Edits to a minibinder at the strand edge of a CBM2 domain-containing protein

The edge of a β-sheet poses a mixed chemical problem. Its backbone offers hydrogen bonds to a partner strand, while the adjoining surface interleaves hydrophobic side chains with asparagine, serine and threonine, so a binder must cover the former without stranding the latter. The target here, a CBM2 domain-containing protein from an Actinomycetota bacterium, presented such a site to an 82-residue minibinder.

Target sequence: MNSAPGQPIAMGLNTSVSTRQVSIVDGTKVKVGVSGSYNINFSAQLLHTSNDATSVDIWLRVNGSDVPASNTQLNFSKKDERYIAAWNFMVDLQANDYVQLMWFSNEPTMRLAYSGPGIAPVRPAVPSLIVTINQVG

Starting design: SYFLVLIINDGGGNATLSVVETDDPEEMEAKQEEVIALREALLAEARRQGLSRFQQRQVRRVIRSERRILARVRRDIRRLRQ

Predicted structure:
């Protein structure tokens, strides 16, 4: 889902894949098959397409529960303002736990934005969301 | 054993998923280099779009995190060759 619906929502991963150690469930849940310590890096390209001032909250849920103190609030005030939100979460997970990247904005024109490949100069596309997950322990 | 999940979402409802689950540190190295290249492209675009130094620094911190993982994998490769 690339537009803000005015309520807390999990970022869409828009795929369904299952391996022994990882699966994507319901399009938003990254479920792990192995207990361990995980580092989750993300980058989200946000685009504010209205003149209305607003904020965006981004945080983590584990098994449907908000992770305390994981929220970061970003403020937007200018039309066509872009922000690349990028940081990490370190979490301990048990086998069969799942995580979701959550976001919220009251501004319905706020979006997770894709930029197509550039031609002046030639450059690759910019995804709306990049998530990497590594077991680190 | 090595484990990496990469999820790329294009915002239009299309996503790609790559998973590495391997005992081969060279396979992990190759995928980790791909992840870093993707993040470097993101940083270059952030610079082009004129995003703030703070935003660019956040992307660089993520890149450093990925590079630390790569460094660990490369140490493993060196140890196996000895």

Nothing was measured: the structures were computed, and each effect on binding was inferred from how a predictive model rated the interface.

In the starting design, the binder's first strand paired with the target's backbone between S128 and I133. Its second strand lay near the target's N14 to Q21, and its two helices covered the surface around the target's N41, I84 and I130. Each trial edited the best design so far, called the baseline. Below, edited residues belong to the binder and their contact partners to the target.

Trial 1 made the edit A15E in the second strand, where alanine touched the target's N14 and T15. Relative to the baseline, the edit was predicted to benefit binding. Glutamate reached G12 and formed backbone hydrogen bonds with N14, which may have secured the strand against this target loop. A15E was carried forward.

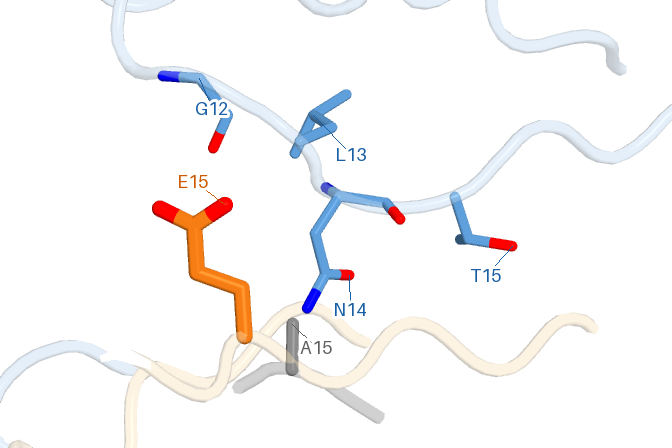
A15E beside the target's G12, L13, N14 and T15, with the old side chain gray, the new one orange and target residues blue. The close-ups each come from a single predicted structure, whose polar contacts are dashed; the text follows the consensus of the predictions, so the two can differ.

Trial 2 combined E21P, V62I and E66M. In the second strand, E21 had hydrogen-bonded to the target's T19, R20 and Q21 and formed a salt bridge with R20. In the second helix, V62 rested on N41, A86 and W87, and E66 hydrogen-bonded to N41 and T132. The variant was expected to bind less tightly than the baseline. Proline made no lasting contact, isoleucine lost W87, and methionine only grazed T132. Lost polar contacts were a plausible cause, although no single edit could be blamed.

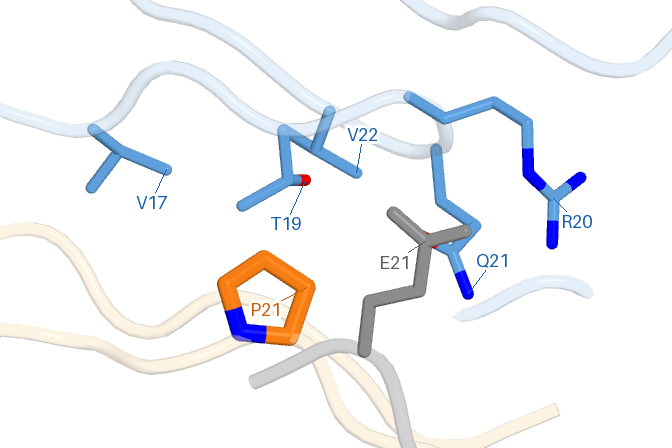
E21P beside the target's V17, T19, R20, Q21 and V22.

Trial 3 introduced L38E in the first helix, where leucine lay against the target's P127. The computed effect was a large reduction in binding. Glutamate found no stable partner, probably because the nonpolar surface around P127 and I130 could not repay the cost of stripping water from a carboxylate.

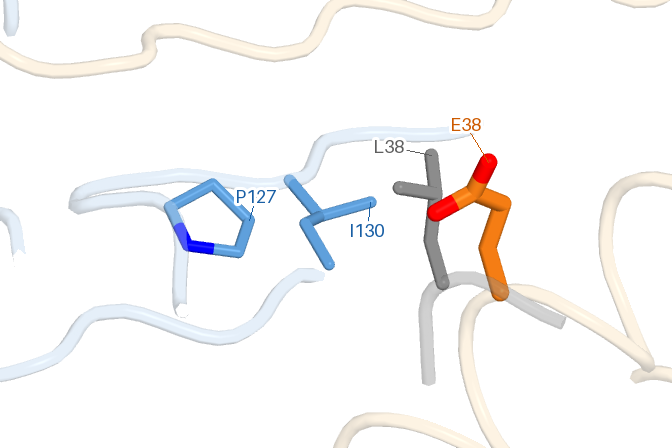
L38E beside the target's P127 and I130.

Trial 4 tested E66K, reversing the charge of the residue that hydrogen-bonded to the target's N41 and T132. The variant was predicted to lower affinity. Lysine bonded to T132 and N134 but lost N41. Methionine had lost N41 too, suggesting that this position needed a hydrogen-bond acceptor.

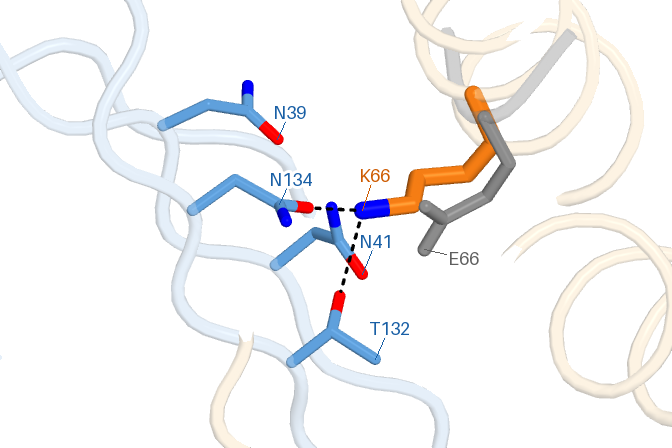
E66K beside the target's N39, N41, T132 and N134.

Trial 5 made the edit F3R in the first strand, where the ring contacted the target's Q21, V22, Y38, I133 and N134. In the model, the edit was detrimental to binding. Arginine merely brushed N134, and its charged group was presumably a poor cover for this partly hydrophobic patch.

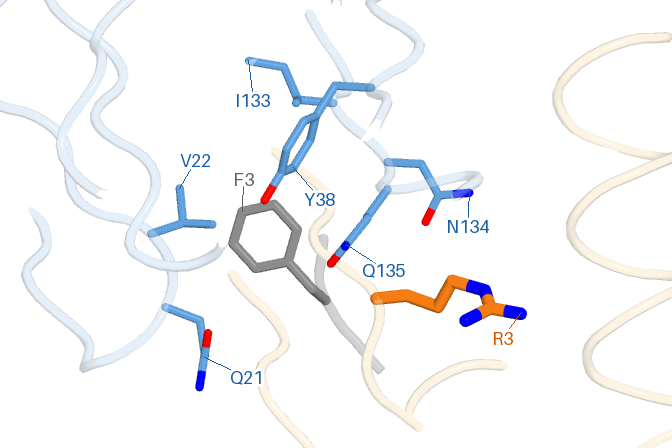
F3R beside the target's Q21, V22, Y38, I133, N134 and Q135.

Trial 6 examined V35F in the first helix, where valine sat against the target's T132. Taken alone, this edit was expected to weaken binding. Phenylalanine gained no new partner, while farther along the helix the binder's L38 lost P127 and its E45 lost a hydrogen bond to S115. The larger ring may have displaced the helix.

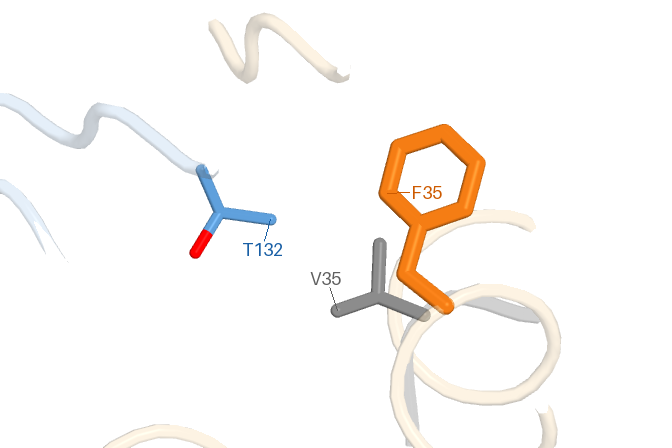
V35F beside the target's T132.

Trial 7 paired F3L with R39L. F3 covered the patch around the target's V22 and Y38, while R39, in the first helix, hydrogen-bonded to N41, S43, I130 and T132. Judged against the baseline, the predicted effect was an improvement. L3 retained Q21 and V22 and formed a backbone hydrogen bond with Q135, extending the strand pairing, while L39 lay against I130. The longer pairing or the removal of a charge from the interface could have outweighed the lost bonds, but neither edit was isolated. Both entered the baseline.

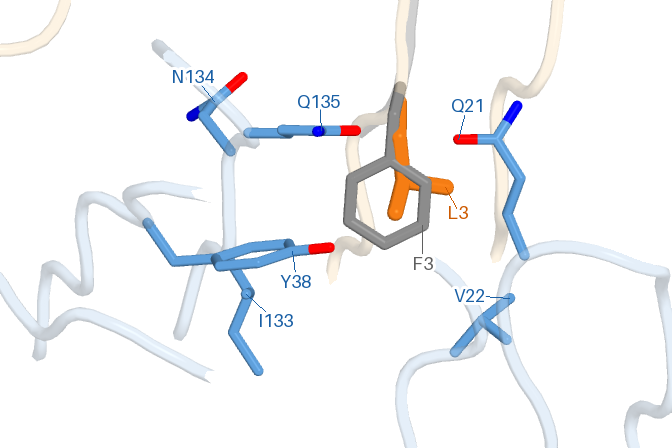
F3L beside the target's Q21, V22, Y38, I133, N134 and Q135.

Trial 8 introduced S65L in the second helix, where serine hydrogen-bonded to the target's N39, N41 and N88. The edit was computed to be affinity-lowering. Leucine touched only N88 and could not bond to the amides, so this asparagine cluster appeared to suit a small polar side chain.

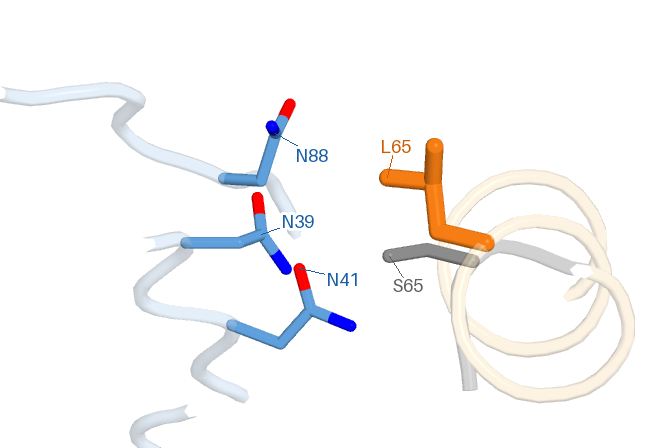
S65L beside the target's N39, N41 and N88.

Trial 9 combined I7F, Q55Y and I69S. In the first strand, I7 contacted the target's L13 and V131. In the second helix, Q55 touched Y83 and bonded to the backbone of I84, and I69 covered N39, N134 and V136. Together the edits were predicted to be strongly detrimental. F7 kept its contacts and added T15 and L129, Y55 lost the bond to I84, and S69 scarcely reached N39 and N134. Crowding at position 7 and lost cover at position 69 were possible causes, alongside the missing bond.

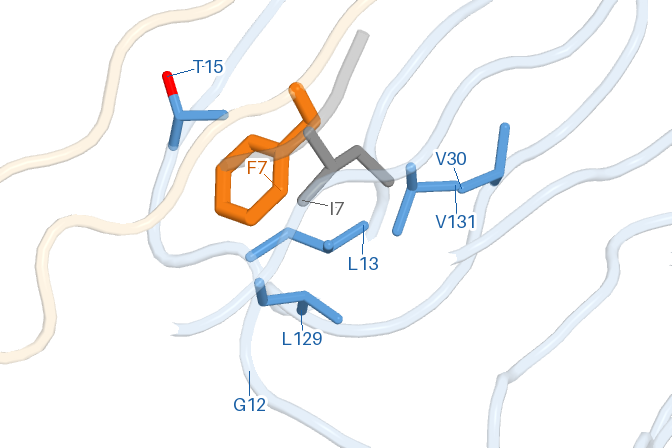
I7F beside the target's G12, L13, T15, V30, L129 and V131.

Trial 10 tested Q55Y alone, again replacing the glutamine that met the target's Y83 and I84. This variant was expected to bind less tightly than the baseline. Tyrosine touched L74 and Y83, which apparently did not compensate for the lost hydrogen bond to I84. The decline was smaller than in trial 9, implying that I7F, I69S or both had added to that loss.

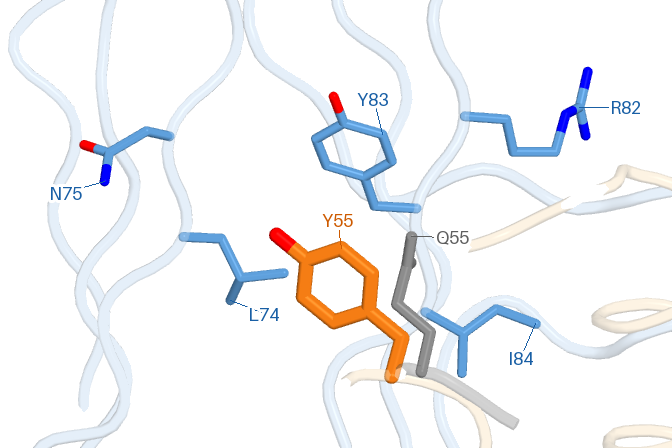
Q55Y beside the target's L74, N75, R82, Y83 and I84.

Trial 11 paired V5F with G12Y. In the first strand, V5 touched the target's V22 and paired with the backbone of I133, while G12, in the following loop, hardly met N2. The modelled effect was a reduction in binding. F5 added side-chain contacts with V30 and I133, and Y12 reached Y114. These gains did not explain the result, although the binder's Q32 and E66 both lost hydrogen bonds to the target's N134.

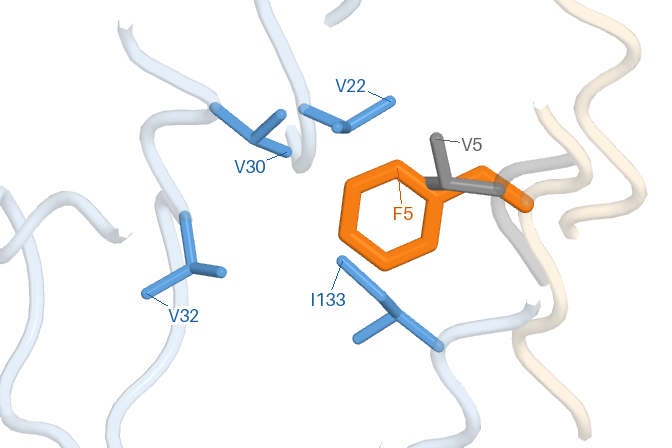
V5F beside the target's V22, V30, V32 and I133.

Trial 12 combined I8T, R48F and V62L. In the first strand, I8 touched the target's P127 and I130. R48, in the first helix, lay near the like charge of R123, and V62 rested on N41, A86 and W87. The variant was predicted to enhance affinity. T8 kept only P127, F48 lay against P121 and R123, and L62 extended to N88. Relief of repulsion or fuller packing may have helped, but the contributions were not separated. All three edits were carried forward.

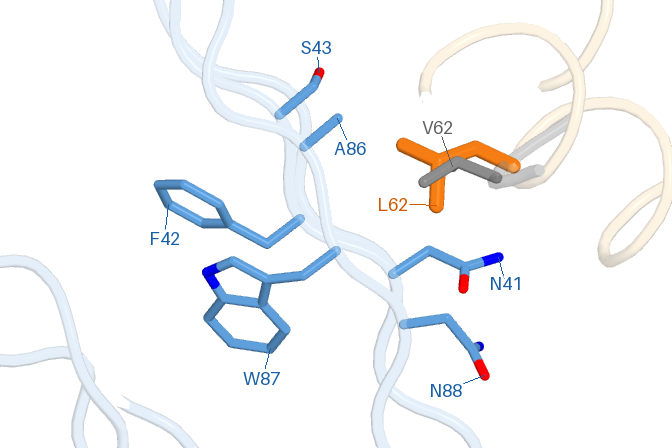
V62L beside the target's N41, F42, S43, A86, W87 and N88.

Trial 13 made the edit L62Q, where leucine spanned the target's N41, A86, W87 and N88. Relative to the new baseline, it was computed to be detrimental. Glutamine bonded to the backbone of F42 and W87 but packed only against N41 and A86, and the binder's S65, E66 and I69 each lost a contact. Nonpolar packing here seemed to seat the helix better than added hydrogen bonds.

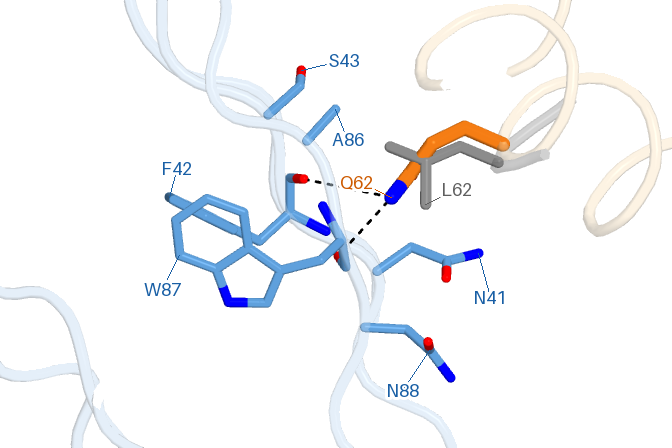
L62Q beside the target's N41, F42, S43, A86, W87 and N88.

Trial 14 examined F48L, replacing the ring that lay against the target's P121 and R123. The variant was expected to bind about as tightly as the baseline. Leucine kept both contacts, suggesting that aromaticity was unnecessary. The baseline retained F48.

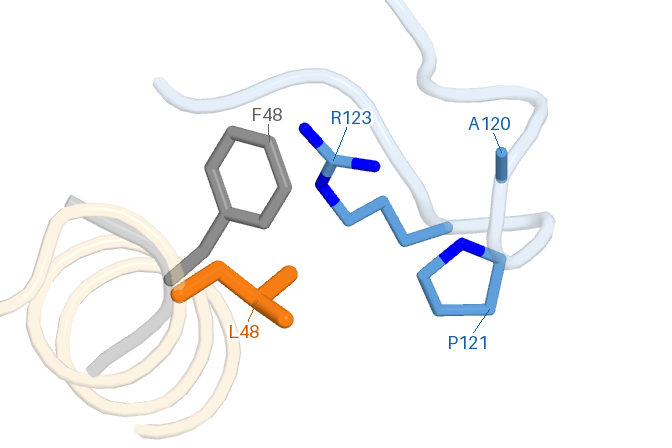
F48L beside the target's A120, P121 and R123.

Trial 15 combined E15M with Q32L and A41L, the latter two in the first helix. E15 now touched the target's L13 and bonded to the backbone of N14, Q32 grazed N134, and A41 touched P124. The predicted effect was neutral. M15 kept a backbone bond with N14 and spread over M1, M11, G12, L13 and L129, while L32 made no persistent contact and L41 stayed on P124. The wider contact brought no net gain, and the edits were not kept.

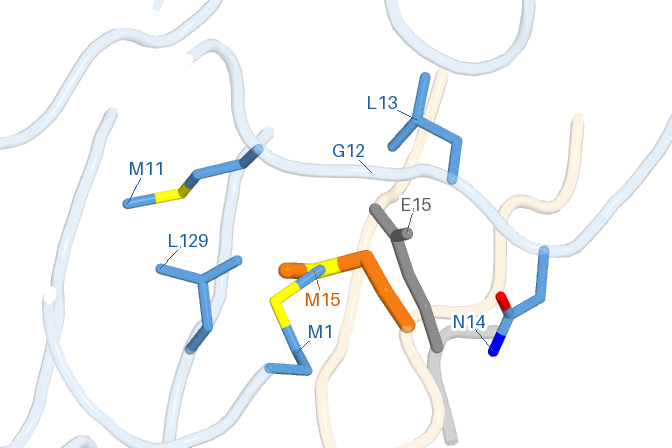
E15M beside the target's M1, M11, G12, L13, N14 and L129.

Trial 16 paired E15Y, at the residue contacting the target's L13 and N14, with F48R, at the ring against P121 and R123. The variant was modelled as affinity-preserving, and the baseline stood. Y15 bonded to N2 and touched M11, G12, L13 and L129, while R48 again approached the like charge of R123. Either that repulsion mattered little or the tyrosine offset it.

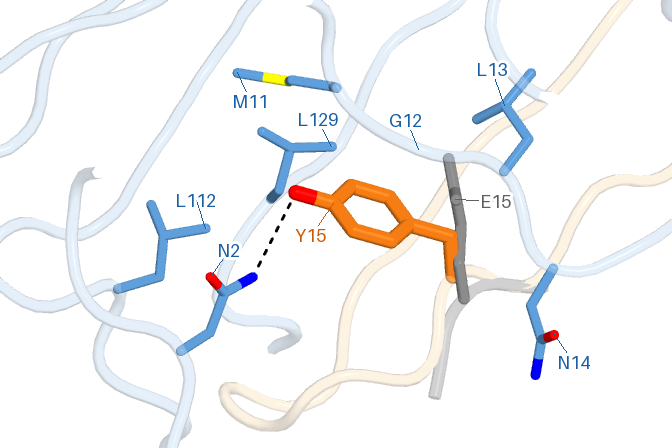
E15Y beside the target's N2, M11, G12, L13, N14 and L129.

The best design overall was that of trial 12, carrying F3L, I8T, A15E, R39L, R48F and V62L. It was predicted to bind far better than the starting design, and its interface was modelled with confidence.

Final design: SYLLVLITNDGGGNETLSVVETDDPEEMEAKQEEVIALLEALLAEARFQGLSRFQQRQVRRLIRSERRILARVRRDIRRLRQ

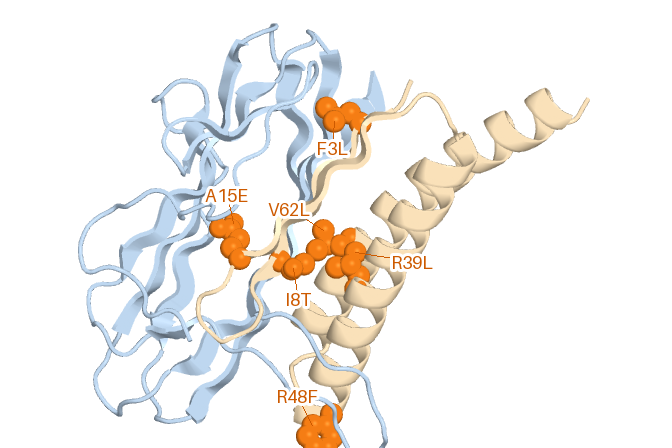
The final complex, with the target pale blue, the binder pale orange and side chains that differ from the start as orange spheres.

Overall, the predictions favored a binder whose positions 3, 5, 7 and 9 paired with the target's backbone between S128 and Q135, with aliphatic side chains at the first three. They favored leucine at binder positions 38 and 62, against the target's P127 and its A86 and W87 respectively, and accommodated leucine at 39 against I130. Polar groups were preferred where they had specific partners: the binder's Q55 at the backbone of the target's I84, and its S65 and E66 around the target's N41. Positions 15 and 48 appeared more permissive, although a longer side chain than alanine was favored at 15.

The predictions disfavored glutamate at binder position 38 most clearly, followed by arginine at 3, lysine at 66, glutamine at 62, leucine at 65 and aromatic rings at 35 and 55. Rings at 5, 7 and 12, proline at 21 and serine at 69 were also suspect, but on the weaker evidence of combined edits.